# Designing a minibinder against the terminase subunit Nu1

Our target is the Nu1 subunit of terminase, a phage DNA packaging protein from Roseobacteraceae.

Target sequence: MSSSGNPTYPVSVIAKLLKLTERRVQQLSKEGVIPKAEHGRYELAAAVQGYVGYLQERIAPRGAEGDPEKADYHTEKARLTKSQADMAEMEAAKMRGALVDAEQMKEALDLVVAEVRANLLNNAPTRIAARAKSEKKEASIKLIAKEEIGAALRKLSTTDPTSLVGAD

Starting binder sequence: SDPLRRALLAFISEPDNQARLLGKLKENVREALGVPPGTEIDVGLRIAPDEDSDDPDDYVYEMIVPKSLSGKTAIRAFIRAVRQLLA

The two are predicted to dock like this:
């Protein structure tokens, strides 16, 4: 989206990644520690940064606020938190169970390519030859070829997709 | 060495075409989940040349679907979406 176009996640994903219960994440959100992006949705980087900051505040002395050394500390803390958030985002994508196996996607595309090739090799040449048989102009023949190749591609939408994907 | 596969991937990776593909994928996922058209769902798609590879035929394949959808159903929805894009 805008400058905060990072993906958002439900509380169950945030809880799993932070090794907290969903209730605990909701409690920390209510306390302002873990900011919500939307109702029931969390931006991962902000959630990790909020929780890490909460833990560090409970360990570090509170009296360091406003100190120039604390300004340097906050800069370094922000750098570490960003790195941890980046790693957590990678893990969240894998943990969502919603990521589709890249090899299965590649294989699915290869099946579509084979289907396109077969349809083009079976339909378009026959129809092009029949229509171009009496044409002399290259432009007319090119138009016929373009039309028949386009028509052959449109026939893909009528093939039953379940025949390409086997049993579970 | 498959010019048709190369052409298809180049076509799909073009931003306007990938946006159209994502739209079709979303509707197919909505249908599979039994939710109304236009319902907000967590679906993402990124098919692009691999920037970390010297081989221009290497692509990144990333698809995110709602957790409740099986991988088999997700692949079926994806195949259908590609066919719809090409039609």
């Amino acid at each position: 989206m805008s400058s905060s176009g990072n993906p958002t996640y439900p509380v169950s994903v945030i809880a799993k990644l932070l090794k907290l219960t969903e209730r605990r994440v909701q409690q920390l959100s209510k306390e302002g520690v873990i900011p919500k992006a939307e109702h029931g949705r969390y931006e991962l980087a902000a959630a990790v940064q909020g929780y890490v900051g909460y833990l560090q505040e409970r360990i570090a002395p509170r009296g360091a606020e406003g100190d120039p050394e604390k300004a340097d500390y906050h800069t370094e803390k922000a750098r570490l938190t960003k790195s941890q958030a980046d790693m957590a985002e990678m893990e969240a994508a894998k943990m969502r169970g919603a990521l589709v196996d890249a090899e299965q996607m590649k294989e699915a595309l290869d099946l579509v390519v084979a289907e396109v090739r077969a349809n083009l090799l079976n339909n378009a040449p026959t129809r092009i030859a029949a229509r171009a048989k009496s044409e002399k102009k290259e432009a007319s023949i090119k138009l016929i070829a373009k039309e028949e190749i386009g028509a052959a591609l449109r026939k893909l939408s009528t093939t039953d997709p379940t025949s390409l994907v086997g049993a579970d | 060495s498959d010019p048709l596969r190369r052409a298809l991937l180049a076509f799909i990776s073009e931003p306007d075409n990938q946006a159209r593909l994502l739209g079709k994928l979303k509707e197919n996922v909505r249908e599979a989940l039994g939710v109304p058209p236009g319902t907000e769902i967590d679906v993402g798609l990124r098919i692009a040349p691999d920037e970390d590879s010297d081989d221009p035929d290497d692509y990144v394949y990333e698809m995110i679907v709602p957790k409740s959808l099986s991988g088999k159903t997700a692949i079926r929805a994806f195949i259908r979406a590609v066919r719809q894009l090409l039609a």

Every structure and every effect on binding here is a computer prediction, not a measurement.

## 1. Asp2→Met

We begin with Asp2→Met, in the binder's opening loop, and predicted binding is unchanged. The aspartate forms a salt bridge with the target's Arg117, whereas methionine finds no stable partner. That charge pair therefore seems dispensable. The starting design remains the running best.

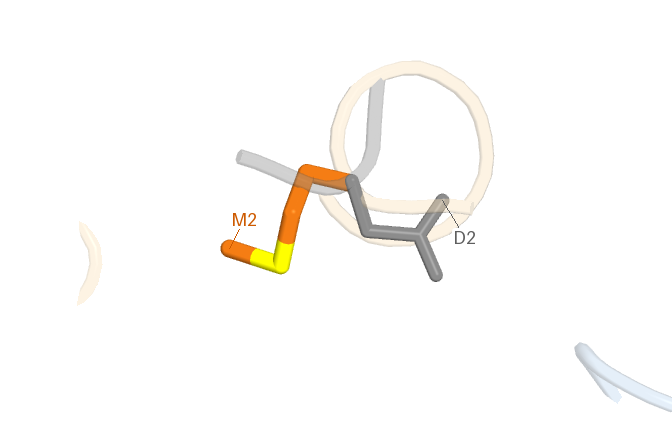
Asp2→Met, with the old side chain in gray and the new in orange; target residues, blue in close-ups, are too distant to appear here. Each close-up shows one of several predicted models, with close polar atoms joined by dashes; the text goes by what most predictions agree on, which may be fewer bonds.

## 2. Tyr61→Gln/Ala87→Leu

Next comes Tyr61→Gln/Ala87→Leu, in the binder's second strand and at its tail, and predicted affinity falls. Tyrosine lies across the target's Ala102, Met105, Lys106 and Leu109, while glutamine keeps only Lys106. Leucine reaches the target's Leu153 and Ser157, where alanine merely grazes Ser157. Stripping an aromatic ring from a largely hydrophobic patch is a plausible cause, but we cannot separate the mutations. Neither is kept.

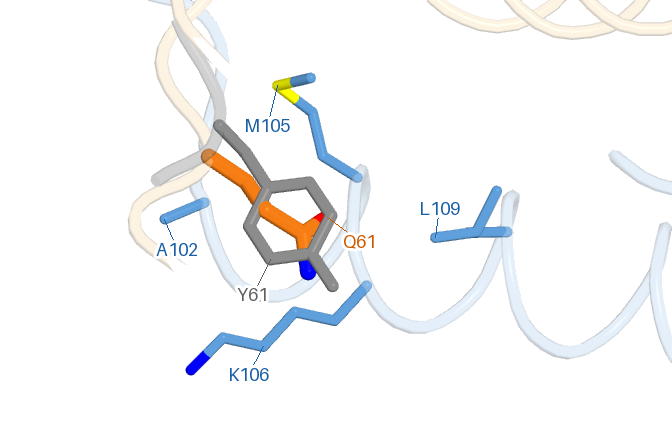
Tyr61→Gln beside the target's Ala102, Met105, Lys106 and Leu109.

## 3. Arg83→Phe

Arg83→Phe, in the binder's third helix, is computed to be favorable. Arginine makes a salt bridge with the target's Glu115 and a hydrogen bond to the backbone of Thr159. Phenylalanine gives up both bonds, yet still touches those residues and adds the target's Val112, Leu156 and Leu164. Some contacts shift elsewhere, but the likely lesson is that this site rewards hydrophobic filling more than charge pairing. This candidate becomes the running best.

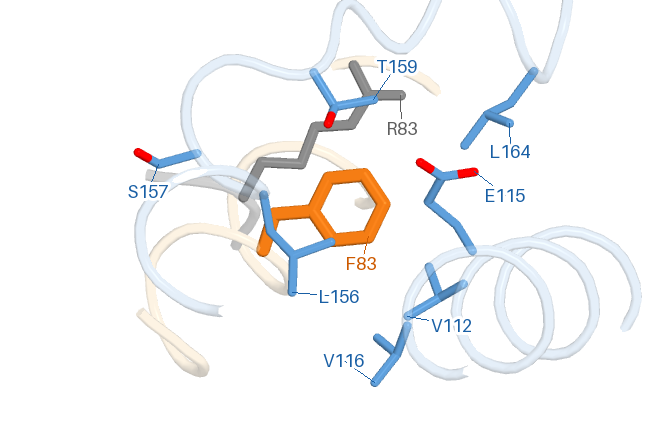
Arg83→Phe among the target's Val112, Glu115, Leu156, Thr159 and Leu164.

## 4. Leu45→Val/Met63→Trp

With Leu45→Val/Met63→Trp, in the binder's first and second strands, predicted affinity holds steady. Position 45 only brushes the target either way. Tryptophan, like methionine, rests against the target's Val100 and Met105 and hydrogen bonds to the Val100 backbone. The larger ring finds no new partner, and gains elsewhere come alongside losses at the binder's Ile75. We leave both mutations behind.

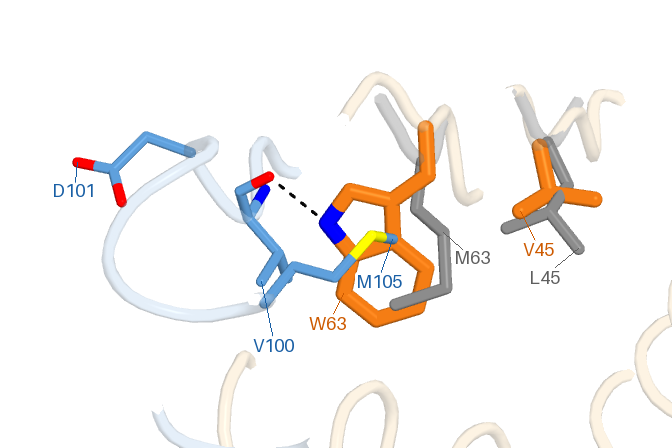
Leu45→Val/Met63→Trp with the target's Val100, Asp101 and Met105.

## 5. Leu4→Arg/Asp42→Gln

Leu4→Arg/Asp42→Gln, in the binder's first helix and a loop, scores level with the running best. Leucine touches the target's Val113 and Arg117; arginine keeps Val113 but puts a positive charge near Arg117. Glutamine stays against the target's Arg96 without aspartate's salt bridge. You might expect a penalty on both counts, and these contacts do not explain its absence. Neither mutation goes forward.

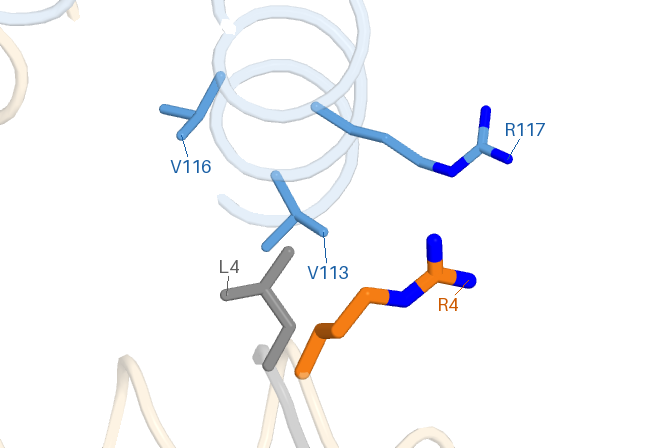
Leu4→Arg near the target's Val113, Val116 and Arg117.

## 6. Arg80→Lys

Back in the binder's third helix, Arg80→Lys is computed to be neutral. Both side chains lean on the target's Pro161. Each has a long aliphatic stem and a positive tip, so they probably do the same job here. The running best keeps its arginine.

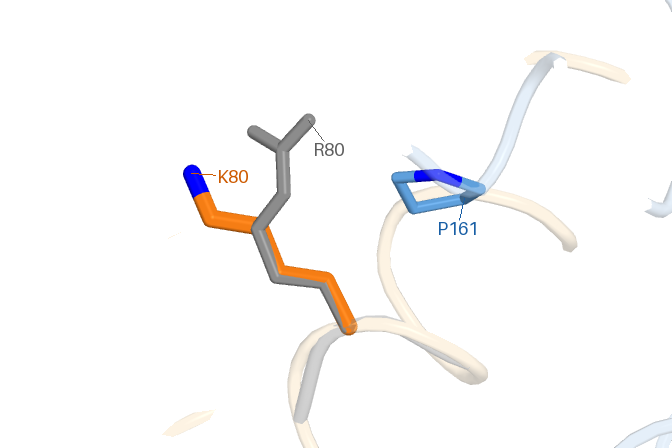
Arg80→Lys next to the target's Pro161.

## 7. Arg5→Gln

Arg5→Gln, in the binder's first helix, leaves predicted binding unchanged. A salt bridge with the target's Asp110 becomes a hydrogen bond, and contact with the target's Val113 survives. A neutral polar partner apparently serves this aspartate about as well as a charged one. We stay with arginine.

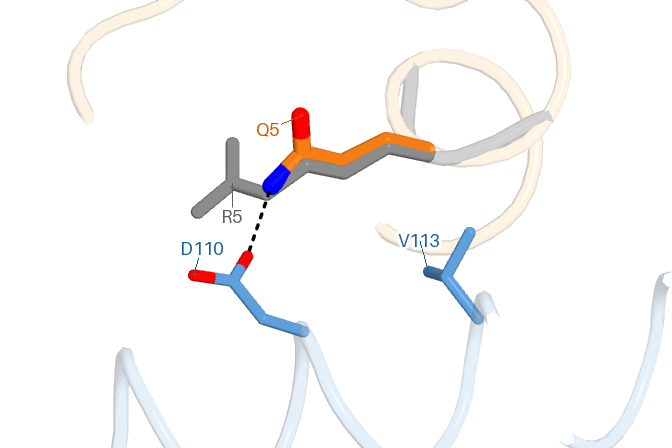
Arg5→Gln with the target's Asp110 and Val113.

## 8. Arg76→Ile

Now take Arg76→Ile, in the binder's third helix: predicted affinity rises. Arginine lies along the target's Pro161, Thr162 and Val165, hydrogen bonds to the Gly166 backbone and pairs with Asp168. Isoleucine keeps the packing and drops the polar links. Meanwhile, the binder's Arg80 gains a salt bridge with the target's Asp160, and the binder's Lys72 takes over the bond to Gly166. A compact hydrophobic side chain may simply fit this surface better. Ile76 joins Phe83 in the running best.

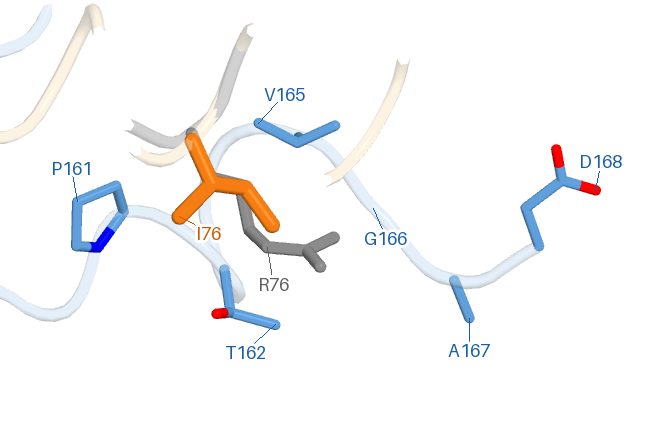
Arg76→Ile beside the target's Pro161, Thr162, Val165, Gly166 and Asp168.

## 9. Gly44→Asn/Ala87→Leu

Gly44→Asn/Ala87→Leu, in the binder's first strand and tail, scores below the running best. Glycine skims the target's Met90 and Ala93, while asparagine holds no lasting contact. At position 87, alanine's contact with the target's Arg154 gives way to leucine's with Leu153, Leu156 and Ser157. Elsewhere, the binder's Asp42 and Ile64 lose some packing.

Leu87 has now appeared in two unfavorable candidates despite making more contacts. That makes it suspect, although neither candidate isolates it. We discard the pair.

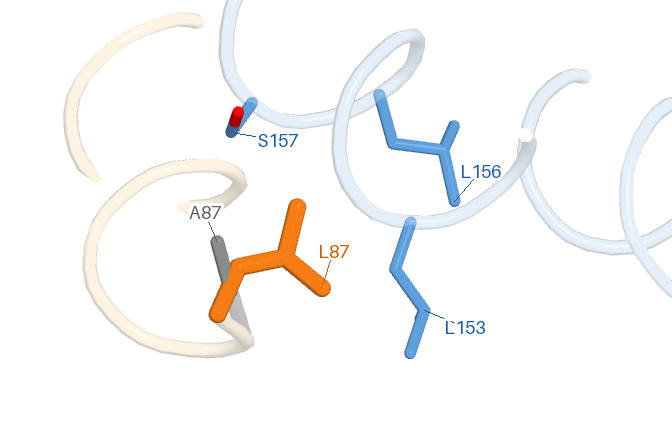
Ala87→Leu with the target's Leu153, Leu156 and Ser157.

## 10. Asp2→Glu/Leu45→Ile

For Asp2→Glu/Leu45→Ile, in the binder's opening loop and first strand, predicted binding stays about the same. Position 2 trades a faint contact with the target's Arg117 for one with Val113. Position 45 remains at the fringe of the target's Met90 and Met105. These conservative swaps probably engage too little to matter, and we keep neither.

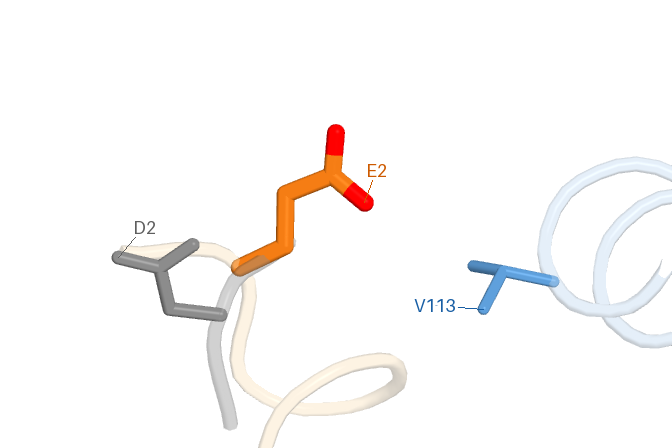
Asp2→Glu near the target's Val113.

## 11. Ile64→Glu

Ile64→Glu, in the binder's second strand, scores on a par with the running best. Isoleucine spreads over the target's Met90, Ala93, Lys94, Gly97, Ala98 and Leu99; glutamate retains only Gly97 and Leu99. Perhaps the strand relies more on its neighboring backbone hydrogen bonds to the target than on this side chain. Isoleucine stays.

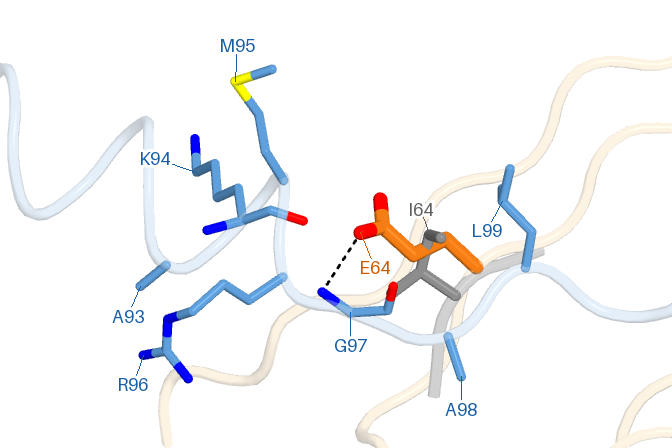
Ile64→Glu alongside the target's stretch from Ala93 to Leu99.

## 12. Gly44→Tyr

Gly44→Tyr, in the binder's first strand, leaves predicted affinity where it is. Glycine makes only glancing contact with the target's Met90 and Ala93, and tyrosine, for all its size, settles against no target residue. Added bulk seems to offer nothing without a surface to rest on, so the running best stands.

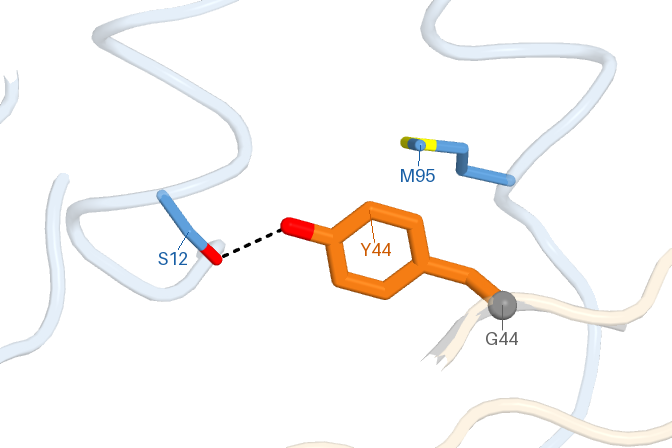
Gly44→Tyr with the target's Ser12 and Met95.

## 13. Asp42→Gln/Ile64→Val

The pair Asp42→Gln/Ile64→Val, in a binder loop and the second strand, is computed to be neutral. Glutamine preserves contact with the target's Arg96 and adds a hydrogen bond to it. Valine lets go of the target's Met90 and Ala98 but holds Ala93, Lys94, Gly97 and Leu99. The effects may both be small, or they may cancel. Neither mutation is adopted.

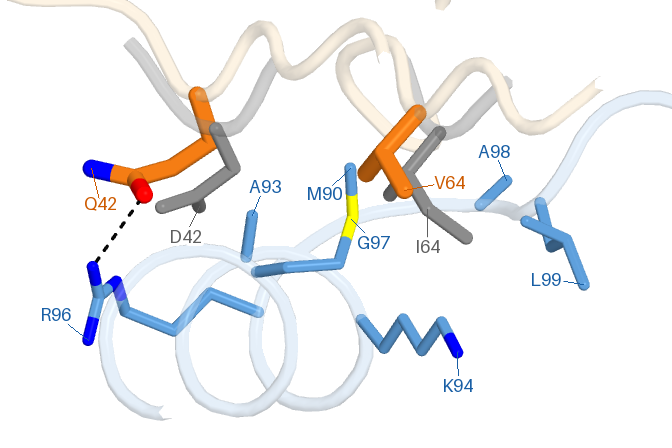
Asp42→Gln/Ile64→Val among target residues including Met90, Lys94, Arg96 and Leu99.

## 14. Leu9→Met/Leu86→Tyr

With Leu9→Met/Leu86→Tyr, in the binder's first and third helices, predicted binding is improved. Methionine settles against the target's Leu109, which leucine hardly reaches. Tyrosine keeps position 86's contact with the target's Leu156 and extends to Val116 and Leu153. The binder's Leu4, Ile12 and Tyr61 gain packing too. Both new side chains appear to cover more hydrophobic surface, though we cannot credit either alone. Together they enter the running best.

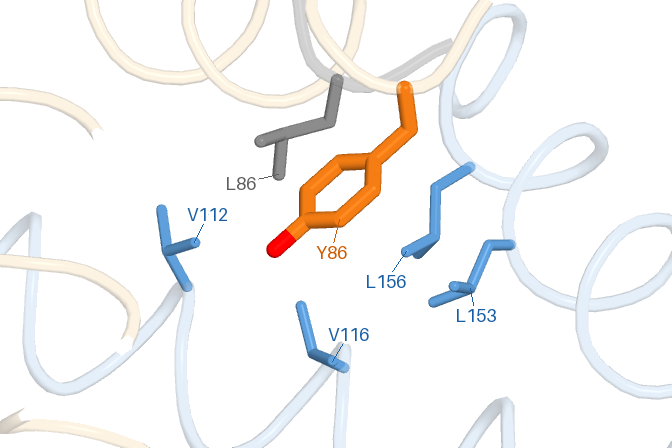
Leu86→Tyr facing the target's Val112, Val116, Leu153 and Leu156.

## 15. Ile64→Val

On its own, Ile64→Val in the binder's second strand scores about the same as the running best. Isoleucine here touches the target's Gly97, Ala98 and Leu99; valine exchanges Ala98 for Ala93 and Lys94. As with glutamate, the contacts move while the prediction holds, which suggests a tolerant position. We retain isoleucine.

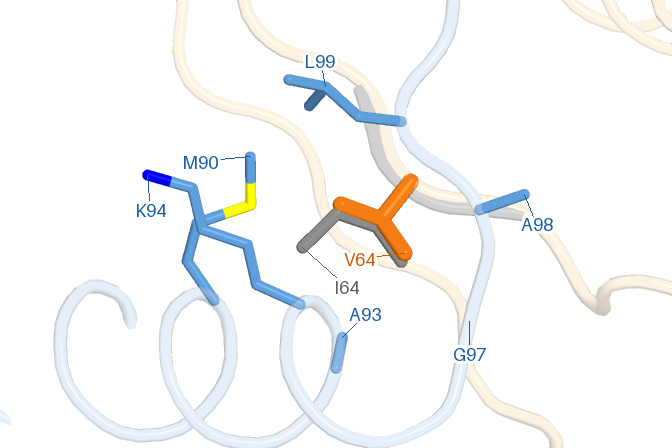
Ile64→Val beside the target's Ala93, Lys94, Gly97, Ala98 and Leu99.

## The overall best and what the target wants

The overall best is candidate 14, which carries Leu9→Met/Arg76→Ile/Arg83→Phe/Leu86→Tyr. Its predicted binding is far better than the starting design's, and its interface is modelled with confidence.

Final binder sequence: SDPLRRALMAFISEPDNQARLLGKLKENVREALGVPPGTEIDVGLRIAPDEDSDDPDDYVYEMIVPKSLSGKTAIIAFIRAVFQLYA

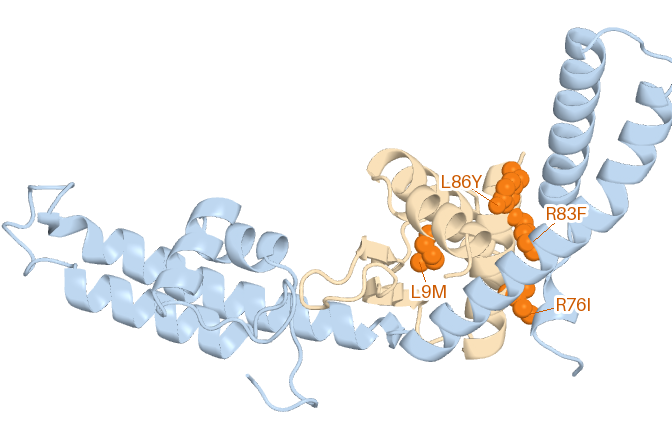
The final complex, with the target in pale blue, the binder in pale orange and the side chains that differ from the start as orange spheres.

So what should you take away? Above all, the predictions favor hydrophobic packing from the binder's third helix. They prefer an aromatic ring at 83, against the target's Val112, Leu156 and Leu164, and a branched aliphatic residue at 76, against its Thr162 and Val165. Each outperforms a salt-bridging arginine. They also favor Tyr86 and Met9 as a pair, extending coverage of the target's hydrophobic helical surfaces.

The modelled interface also rests on the binder's nonpolar Ile75, Phe78, Ile79 and Val82, which go untested, and on its second strand. There, Met63 and Val65 form backbone hydrogen bonds with the target's Val100 and Ala98, and the binder's Tyr61 covers the target's Met105 and Leu109.

The swaps tried at binder positions 2, 4, 5, 42, 45, 63, 64 and 80 bring no predicted gain, nor does bulk at 44. The predictions caution against Gln61, Asn44 and Leu87, though only from paired mutations. They favor keeping the strand pairing and the ring at 61, and placing hydrophobic side chains where the third helix meets the target's nonpolar surface.